Reshaping a minibinder against UPF0125 protein GCM10010995_14640

The binder covers a patch of beta strands and neighboring loops on UPF0125 protein GCM10010995_14640, from Fastidiosibacteraceae. This surface mixes aliphatic side chains and tyrosines with polar and charged groups.

The target sequence, possibly a single domain of the protein: MKVEVIYANPQEQKLYQLECDKNTTVRDVITQSGVLSDFPEIDLMTQSIGIYSEVVTLDHIVKPDDRIEIYRKLIIDPKDARRIRAEEKRKKDGLKLFGA

The starting design, a helical minibinder of 93 residues: LLEKYKNVLKLAKEAIAELKKEPQSEYIEINLKKHRKQKKVLEKAIKEGTSLSEVKKEVKQPHLEAFIAAAKIGAQPDPEIMALERKVMRALR

This is the structural model for those sequences.
């Protein structure tokens, strides 16, 4: 069956496509994809993993056409998320100060 | 099948409405663009009778594009925003 892995950071993005047997775990798919070699900063003990925005465990059994998403650090508190979004807007507005 | 597409369309519209309540930011605009594309996919599928397998492919592409775009701006994933996408994708299964 076909499955995908996606990881991205601000500098680089890579989509992996591989075939695996039934009863293959998320851990095995990630390991077999080569993403850990390409992105050494990934730490499966601390980073959340999801499938179409649903967080799953490393022991989760993949289904056909699943896309495994390796998330950068999640925002846990909604108040922090709102504050961080406001800071991103402020940075963007600062860059527009020199509009031509 | 039509009932499924109508439910998914409803969820995409609700996601857009929830995102409009948030302060404007690049992260929110990325997610608005995603759900607006998903809305258009479902509107077309209802009108033309698009197959489920084709609709699934077309809905997944905006999600991938938004994932990459958010990473490029260094945005951290927001569980409340992720929940909006999760509802859409679950309904399409």
């Amino acid at each position: 069956m076909k499955v995908e892995v996606i990881y991205a950071n601000p500098q680089e993005q890579k989509l992996y496509q591989l075939e695996c047997d039934k009863n293959t775990t998320v851990r095995d798919v990630i390991t077999q994809s080569g993403v850990l070699s390409d992105f050494p900063e990934i730490d499966l003990m601390t980073q959340s993993i999801g499938i179409y925005s649903e967080v799953v465990t490393l022991d989760h059994i993949v289904k056909p056409d699943d896309r495994i998403e390796i998330y950068r650090k999640l925002i846990i508190d909604p108040k922090d998320a709102r504050r961080i979004r406001a800071e991103e807007k402020r940075k963007k507005d600062g860059l527009k100060l020199f509009g031509a | 099948l039509l009932e499924k597409y109508k439910n998914v369309l409803k969820l995409a519209k609700e996601a857009i409405a929830e995102l409009k309540k948030e302060p404007q930011s690049e992260y929110i605009e990325i997610n608005l663009k995603k759900h607006r594309k998903q809305k258009k996919v479902l509107e077309k599928a209802i009108k033309e009778g698009t197959s489920l397998s084709e609709v699934k492919k077309e809905v997944k592409q905006p999600h991938l594009e938004a994932f990459i775009a958010a990473a490029k701006i260094g945005a951290q994933p927001d569980p409340e925003i992720m929940a909006l996408e999760r509802k859409v994708m679950r309904a399409l299964r």

All structures and binding effects described here are computed, not measured. Each candidate mutates the reference, the best design so far, and is compared with it. Mutations carry forward only when a candidate becomes the reference. Residues belong to the binder unless marked as the target's.

1. I28V + A75L + E80I + M82S ranks lower than the starting design. M82, on helix 4, lies against target S53, Y71 and L74. Serine hydrogen bonds to the backbone of target S53 but reaches neither of the others, and the binder shifts. The other mutated residues only graze the target to begin with, so lost nonpolar packing at 82 is a plausible cause.

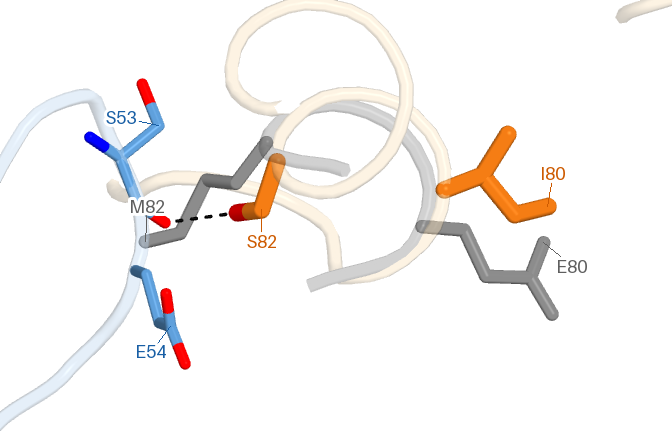
M82S and E80I near target S53 and E54, with the old binder laid onto the new pose, old side chains gray, new ones orange and target residues blue. These views use one predicted model apiece and draw its polar contacts as dashes; the description keeps to bonds found in a majority of the models.

2. With A71L + R93H, predicted affinity falls sharply. A71, on helix 3, nestles against target A8 and N9. Leucine touches target A8 and R72 instead, while nearby F67 loses target Y7 and A8. Position 93 gives up only a faint contact, which suggests that extra bulk at 71 is the problem.

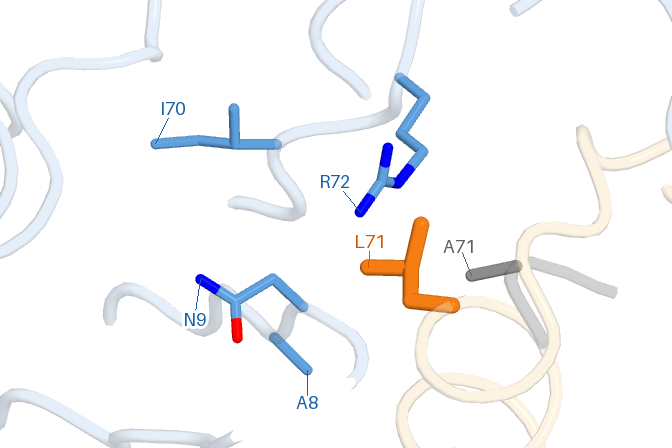
A71L with target A8, N9, I70 and R72.

3. Q76N is predicted to be harmless, and the reference stays. The shorter amide keeps this loop's contact with target I75 and adds target K73, without evident benefit.

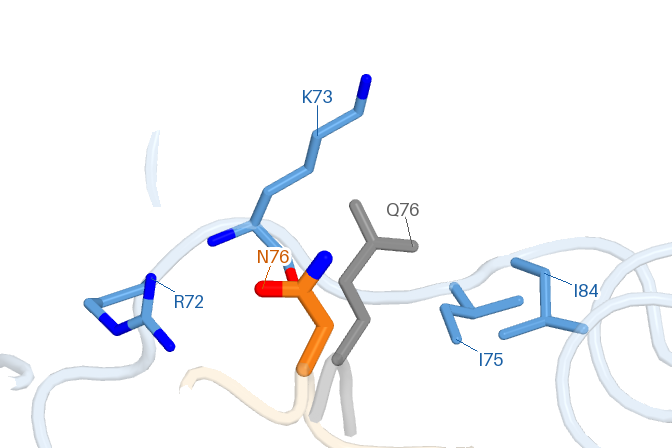
Q76N among target R72, K73, I75 and I84.

4. N31V leaves the ranking about the same and is not kept. Neither residue at this helix 2 position holds a lasting contact with the target. A backbone hydrogen bond appears between G74 and target R72 but brings no clear gain.

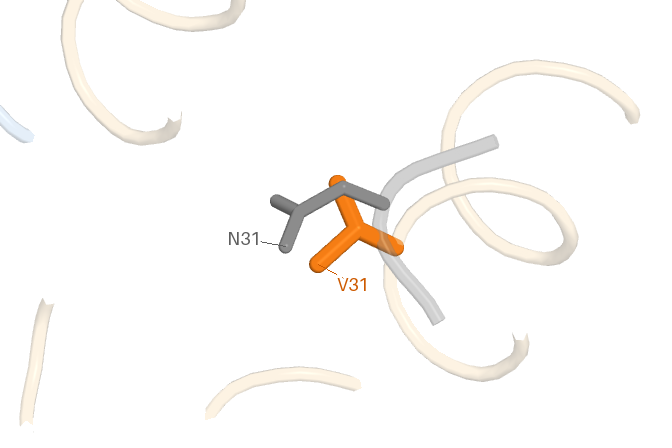
N31V, with no target residue close enough to draw.

5. P62A is predicted to bind more tightly and becomes the reference. Neither residue steadily touches the target, and the contacts do not explain the gain. Proline lacks the backbone NH used in helical hydrogen bonds, so alanine may steady helix 3 next to the interface residues H63 and L64.

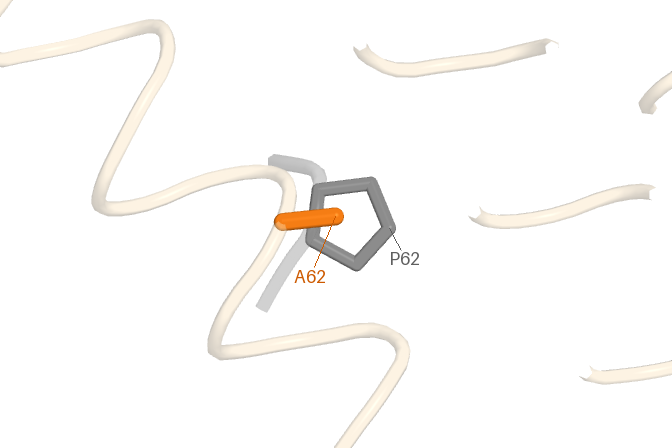
P62A, with no target residue near enough to show.

6. L64N + E80H ranks far lower. L64 rests on target I6 and R67. Asparagine hydrogen bonds to that arginine but leaves the isoleucine, which I68 also loses. H80 gives up a salt bridge to target R82. A polar amide is probably a poor cover for target I6, although the two mutations are not separated.

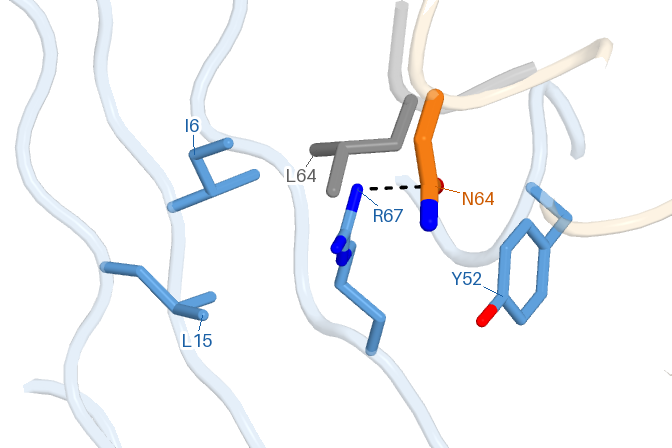
L64N with target I6, L15, Y52 and R67.

7. H63K is predicted to bind more weakly. Histidine leans on target Y52 and hydrogen bonds to target E69. Lysine still touches the tyrosine, forms a salt bridge with the glutamate and adds a hydrogen bond to target S53. Elsewhere, though, I68 loses target I6 and M82 loses target S53. The compact ring may suit the surrounding packing better than a flexible charged chain.

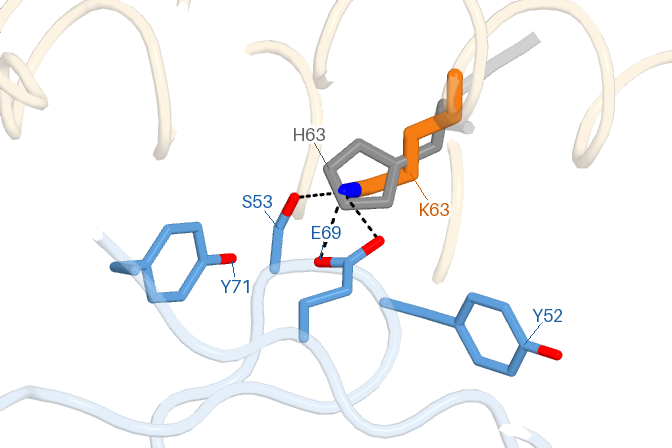
H63K beside target Y52, S53, E69 and Y71.

8. Q24Y + K60A + L64F + M89I is predicted to be very harmful. Alanine at 60 largely gives up the packing against target Y52 and loses the backbone hydrogen bond to target R67. F64 and I89 keep their predecessors' partners, and Y24 only brushes the target. H63 also loses target Y52, and I68 loses target I6. Too little side chain at 60 and too much at 64 could both contribute.

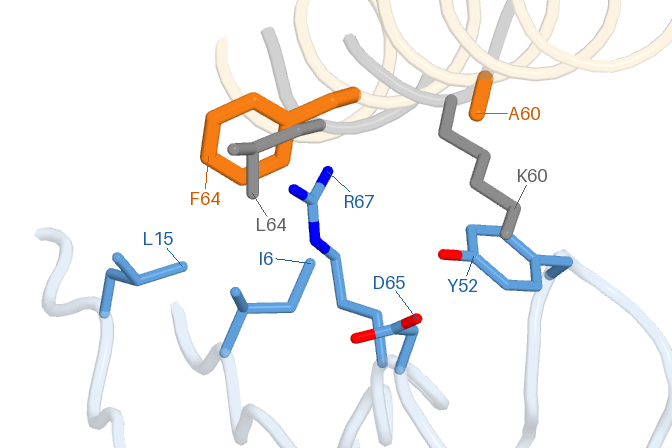
L64F and K60A with target I6, L15, Y52, D65 and R67.

9. For E22D + P23W + E80L + R86S, predicted affinity falls. E22 and E80 form salt bridges with target R82 that their replacements lack, and W23 hardly reaches the target. Serine at 86 still touches target E54 but offers it no positive charge. Poorer charge pairing may be responsible, though no single mutation can be blamed.

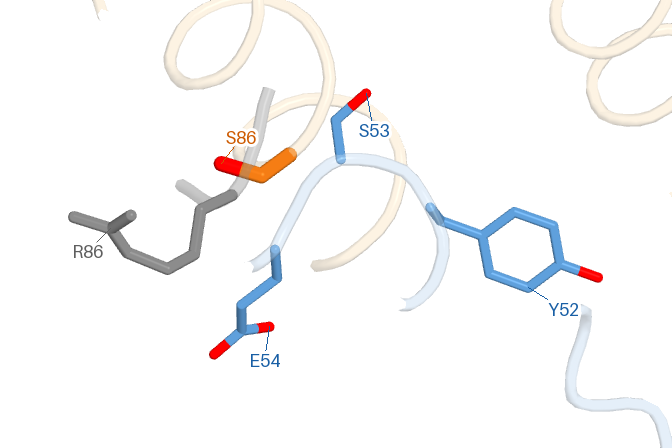
R86S near target Y52, S53 and E54.

10. P79R + I81L ranks about level with the reference, which stays. Position 79 trades contact with target P78 for packing against target I76 and a backbone hydrogen bond with target I75. L81 only skims target R85. This part of the interface seems tolerant of change.

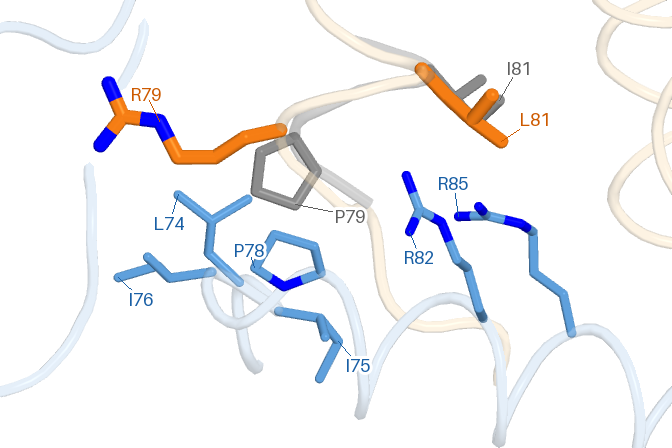
P79R and I81L with target L74, I75, I76, P78, R82 and R85.

11. K60R + L64K + F67M + M89I ranks much lower. The binder cannot be placed reliably, so its new contacts are unknown. In the reference, L64 covers target I6 and R67, while F67 spans target I6, Y7, E69 and Y71. Putting lysine beside an arginine and removing the aromatic ring could plausibly disrupt this core.

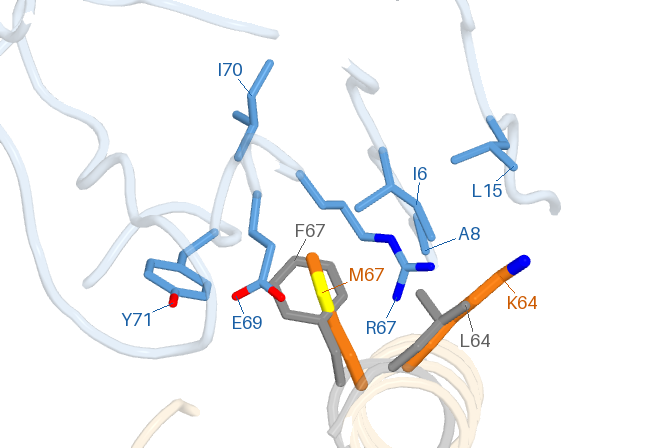
F67M and L64K with target I6, A8, L15, R67, E69, I70 and Y71.

12. A71L + R90K is predicted to be harmful. Leucine spreads over target Y7, A8, Y71 and R72 but leaves target N9, and lysine fails to keep the salt bridge from R90 to target E54. Crowding at 71, the lost bridge or both may account for the result. Touching more of the target need not mean fitting it better.

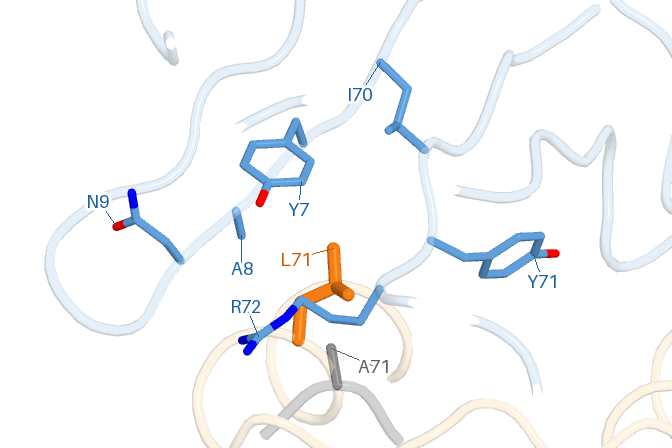
A71L among target Y7, A8, N9, I70, Y71 and R72.

13. E22A + L64M is predicted to bind more weakly. Alanine removes a salt bridge to target R82. Methionine keeps target R67 but moves from target I6 to L15, and I68 loses that isoleucine too. The mutations are not separated, but leucine's branched shape may matter as well as its nonpolar character.

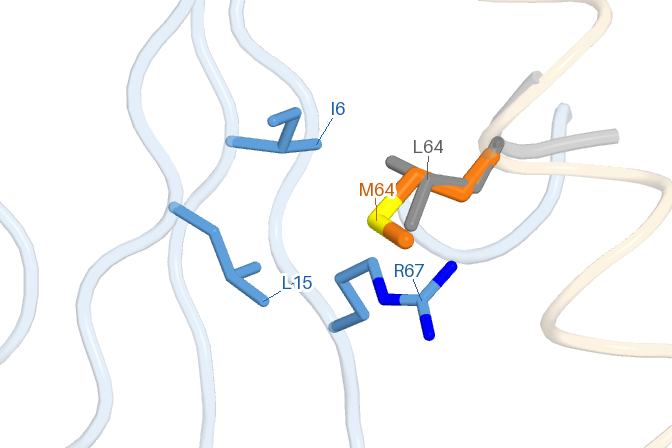
L64M with target I6, L15 and R67.

14. With K60H + E80M, predicted affinity rises, and this candidate becomes the reference. Histidine preserves the packing against target Y52 and the backbone hydrogen bond to target R67, while adding a hydrogen bond to the tyrosine. That may be the source of the gain, though it is not tested alone. M80 loses contact with target P78 and R82, so the salt bridge from E80 appears dispensable.

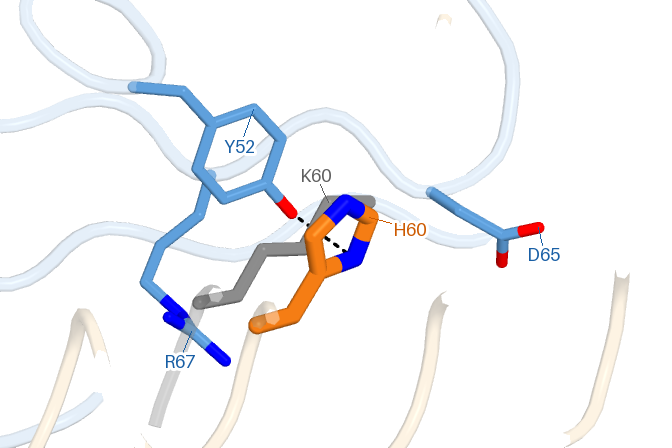
K60H beside target Y52, D65 and R67.

15. K34M + L42I + V59A + Q76N ranks higher, and all four mutations enter the reference. Positions 34, 42 and 59 have no stable target contact before or after, while 76 moves from target L74 to I75. H63 and R86 both gain packing against target S53. Since Q76N alone makes little difference in candidate 3, subtle adjustments within the binder may be responsible.

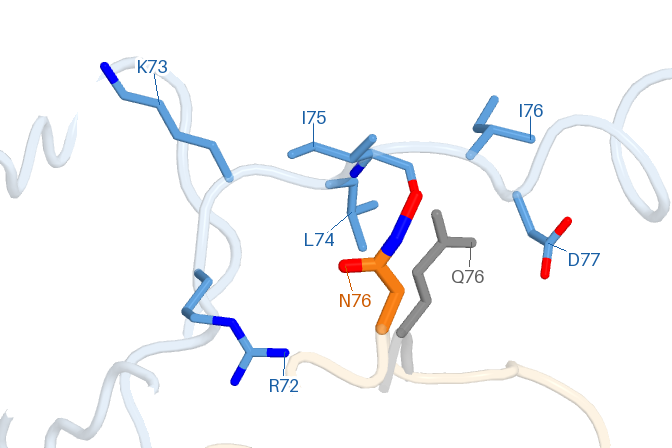
Q76N with target R72, K73, L74, I75, I76 and D77.

16. I68A is predicted to bind far more weakly. Isoleucine lies across target I6 and Q13, whereas alanine scarcely reaches the glutamine. The binder shifts, with L64 losing target L15 and K72 losing target Q13. This single mutation suggests that nonpolar bulk at 68 helps seat helix 3 on the strands.

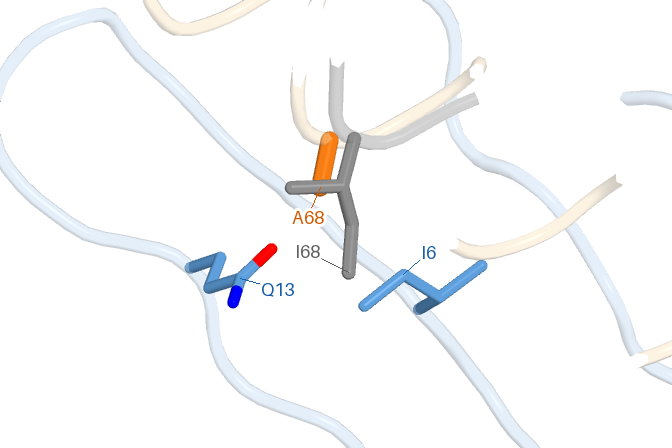
I68A with target I6 and Q13.

17. For L64I + A71T + M82S + R90N, predicted affinity falls steeply. I64 loses target L15, S82 loses target Y71, and N90 drops the salt bridge to target E54. Threonine at 71 adds contacts with target N9 and R72, and the pose moves. Losses on both helices probably add up, but their shares are unknown.

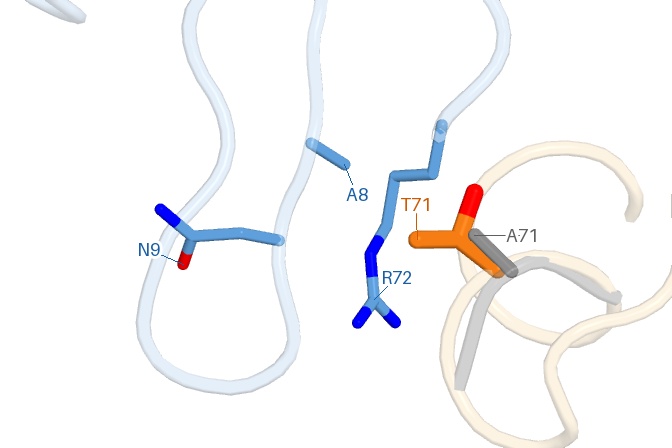
A71T near target A8, N9 and R72, with the old binder laid onto the new pose.

18. A71S + R90E ranks lower. Serine stays against target A8 and gains a backbone hydrogen bond to target R72, while A75 loses its own. At 90, glutamate replaces the salt bridge with a negative charge close to target E54. Repulsion is a likely contributor, though the serine may also carry a cost.

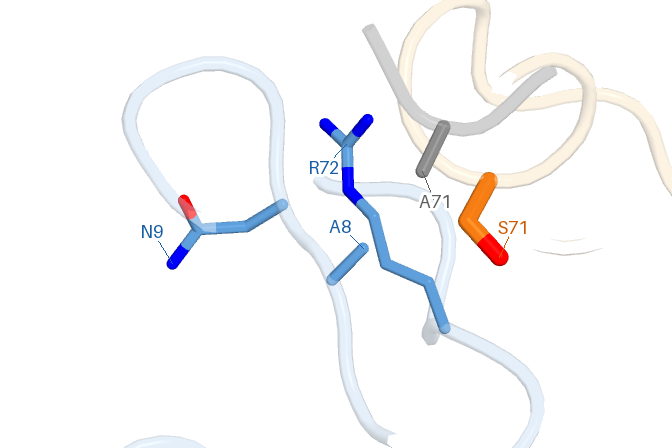
A71S beside target A8, N9 and R72.

19. A70R + P77V + E85N + R86K leaves predicted affinity about unchanged and is not adopted. Valine keeps proline's packing against target Y71 and L74 and adds backbone hydrogen bonds with target K73 and I75. K86 retains target S53 and E54, N85 loosens its contact with target S53, and R70 finds no steady partner. The pose shifts, but similar chemistry at 77 and 86 may preserve the fit.

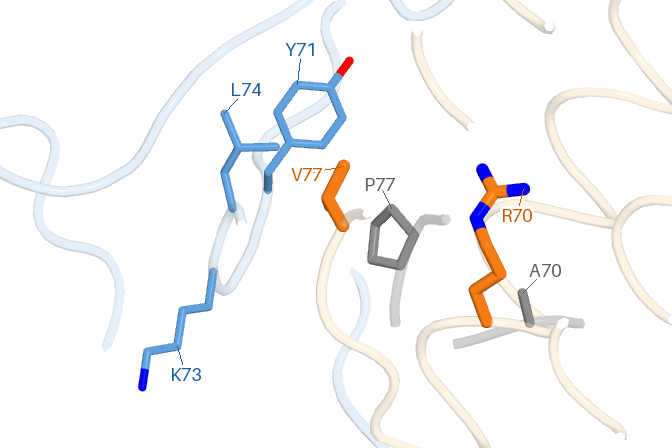
P77V and A70R with target Y71, K73 and L74.

The best design overall is candidate 15, which carries K34M + L42I + V59A + K60H + P62A + Q76N + E80M. It ranks far higher than the start, and its interface is predicted with confidence.

Its sequence: LLEKYKNVLKLAKEAIAELKKEPQSEYIEINLKMHRKQKKVIEKAIKEGTSLSEVKKEAHQAHLEAFIAAAKIGANPDPMIMALERKVMRALR

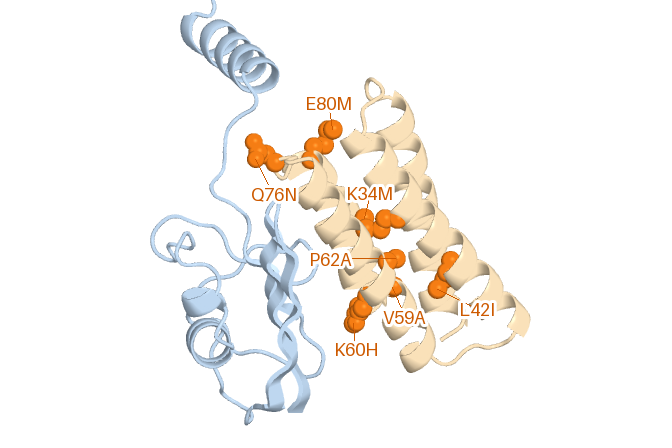
The final complex, with the target pale blue, the binder pale orange and side chains that differ from the start as orange spheres.

The predictions favor a binder whose helix 3 lays a closely fitted nonpolar face on the target's strands. L64, F67 and I68 surround target I6, while the small A71 sits against target A8. The case for bulk at 68 is the most direct, since the other three change only in combinations. Beside this core, the favored residues are histidines at 60 and 63, which pack against target Y52 and hydrogen bond to target Y52 and E69, respectively. Alanine is preferred to proline at 62.

Beyond that helix, the predictions favor nonpolar packing against target Y71, from proline or valine at 77 and methionine at 82. They also lean toward positive charge facing target E54, with arginine or lysine at 86 and arginine at 90, although this evidence comes from combined mutations.

The changes to avoid, by these predictions, are shrinking I68 and putting lysine at 63. Replacing L64, enlarging A71, cutting M82 down to serine and removing R90 also appear only in candidates that rank lower, even when they bring new hydrogen bonds or wider contact.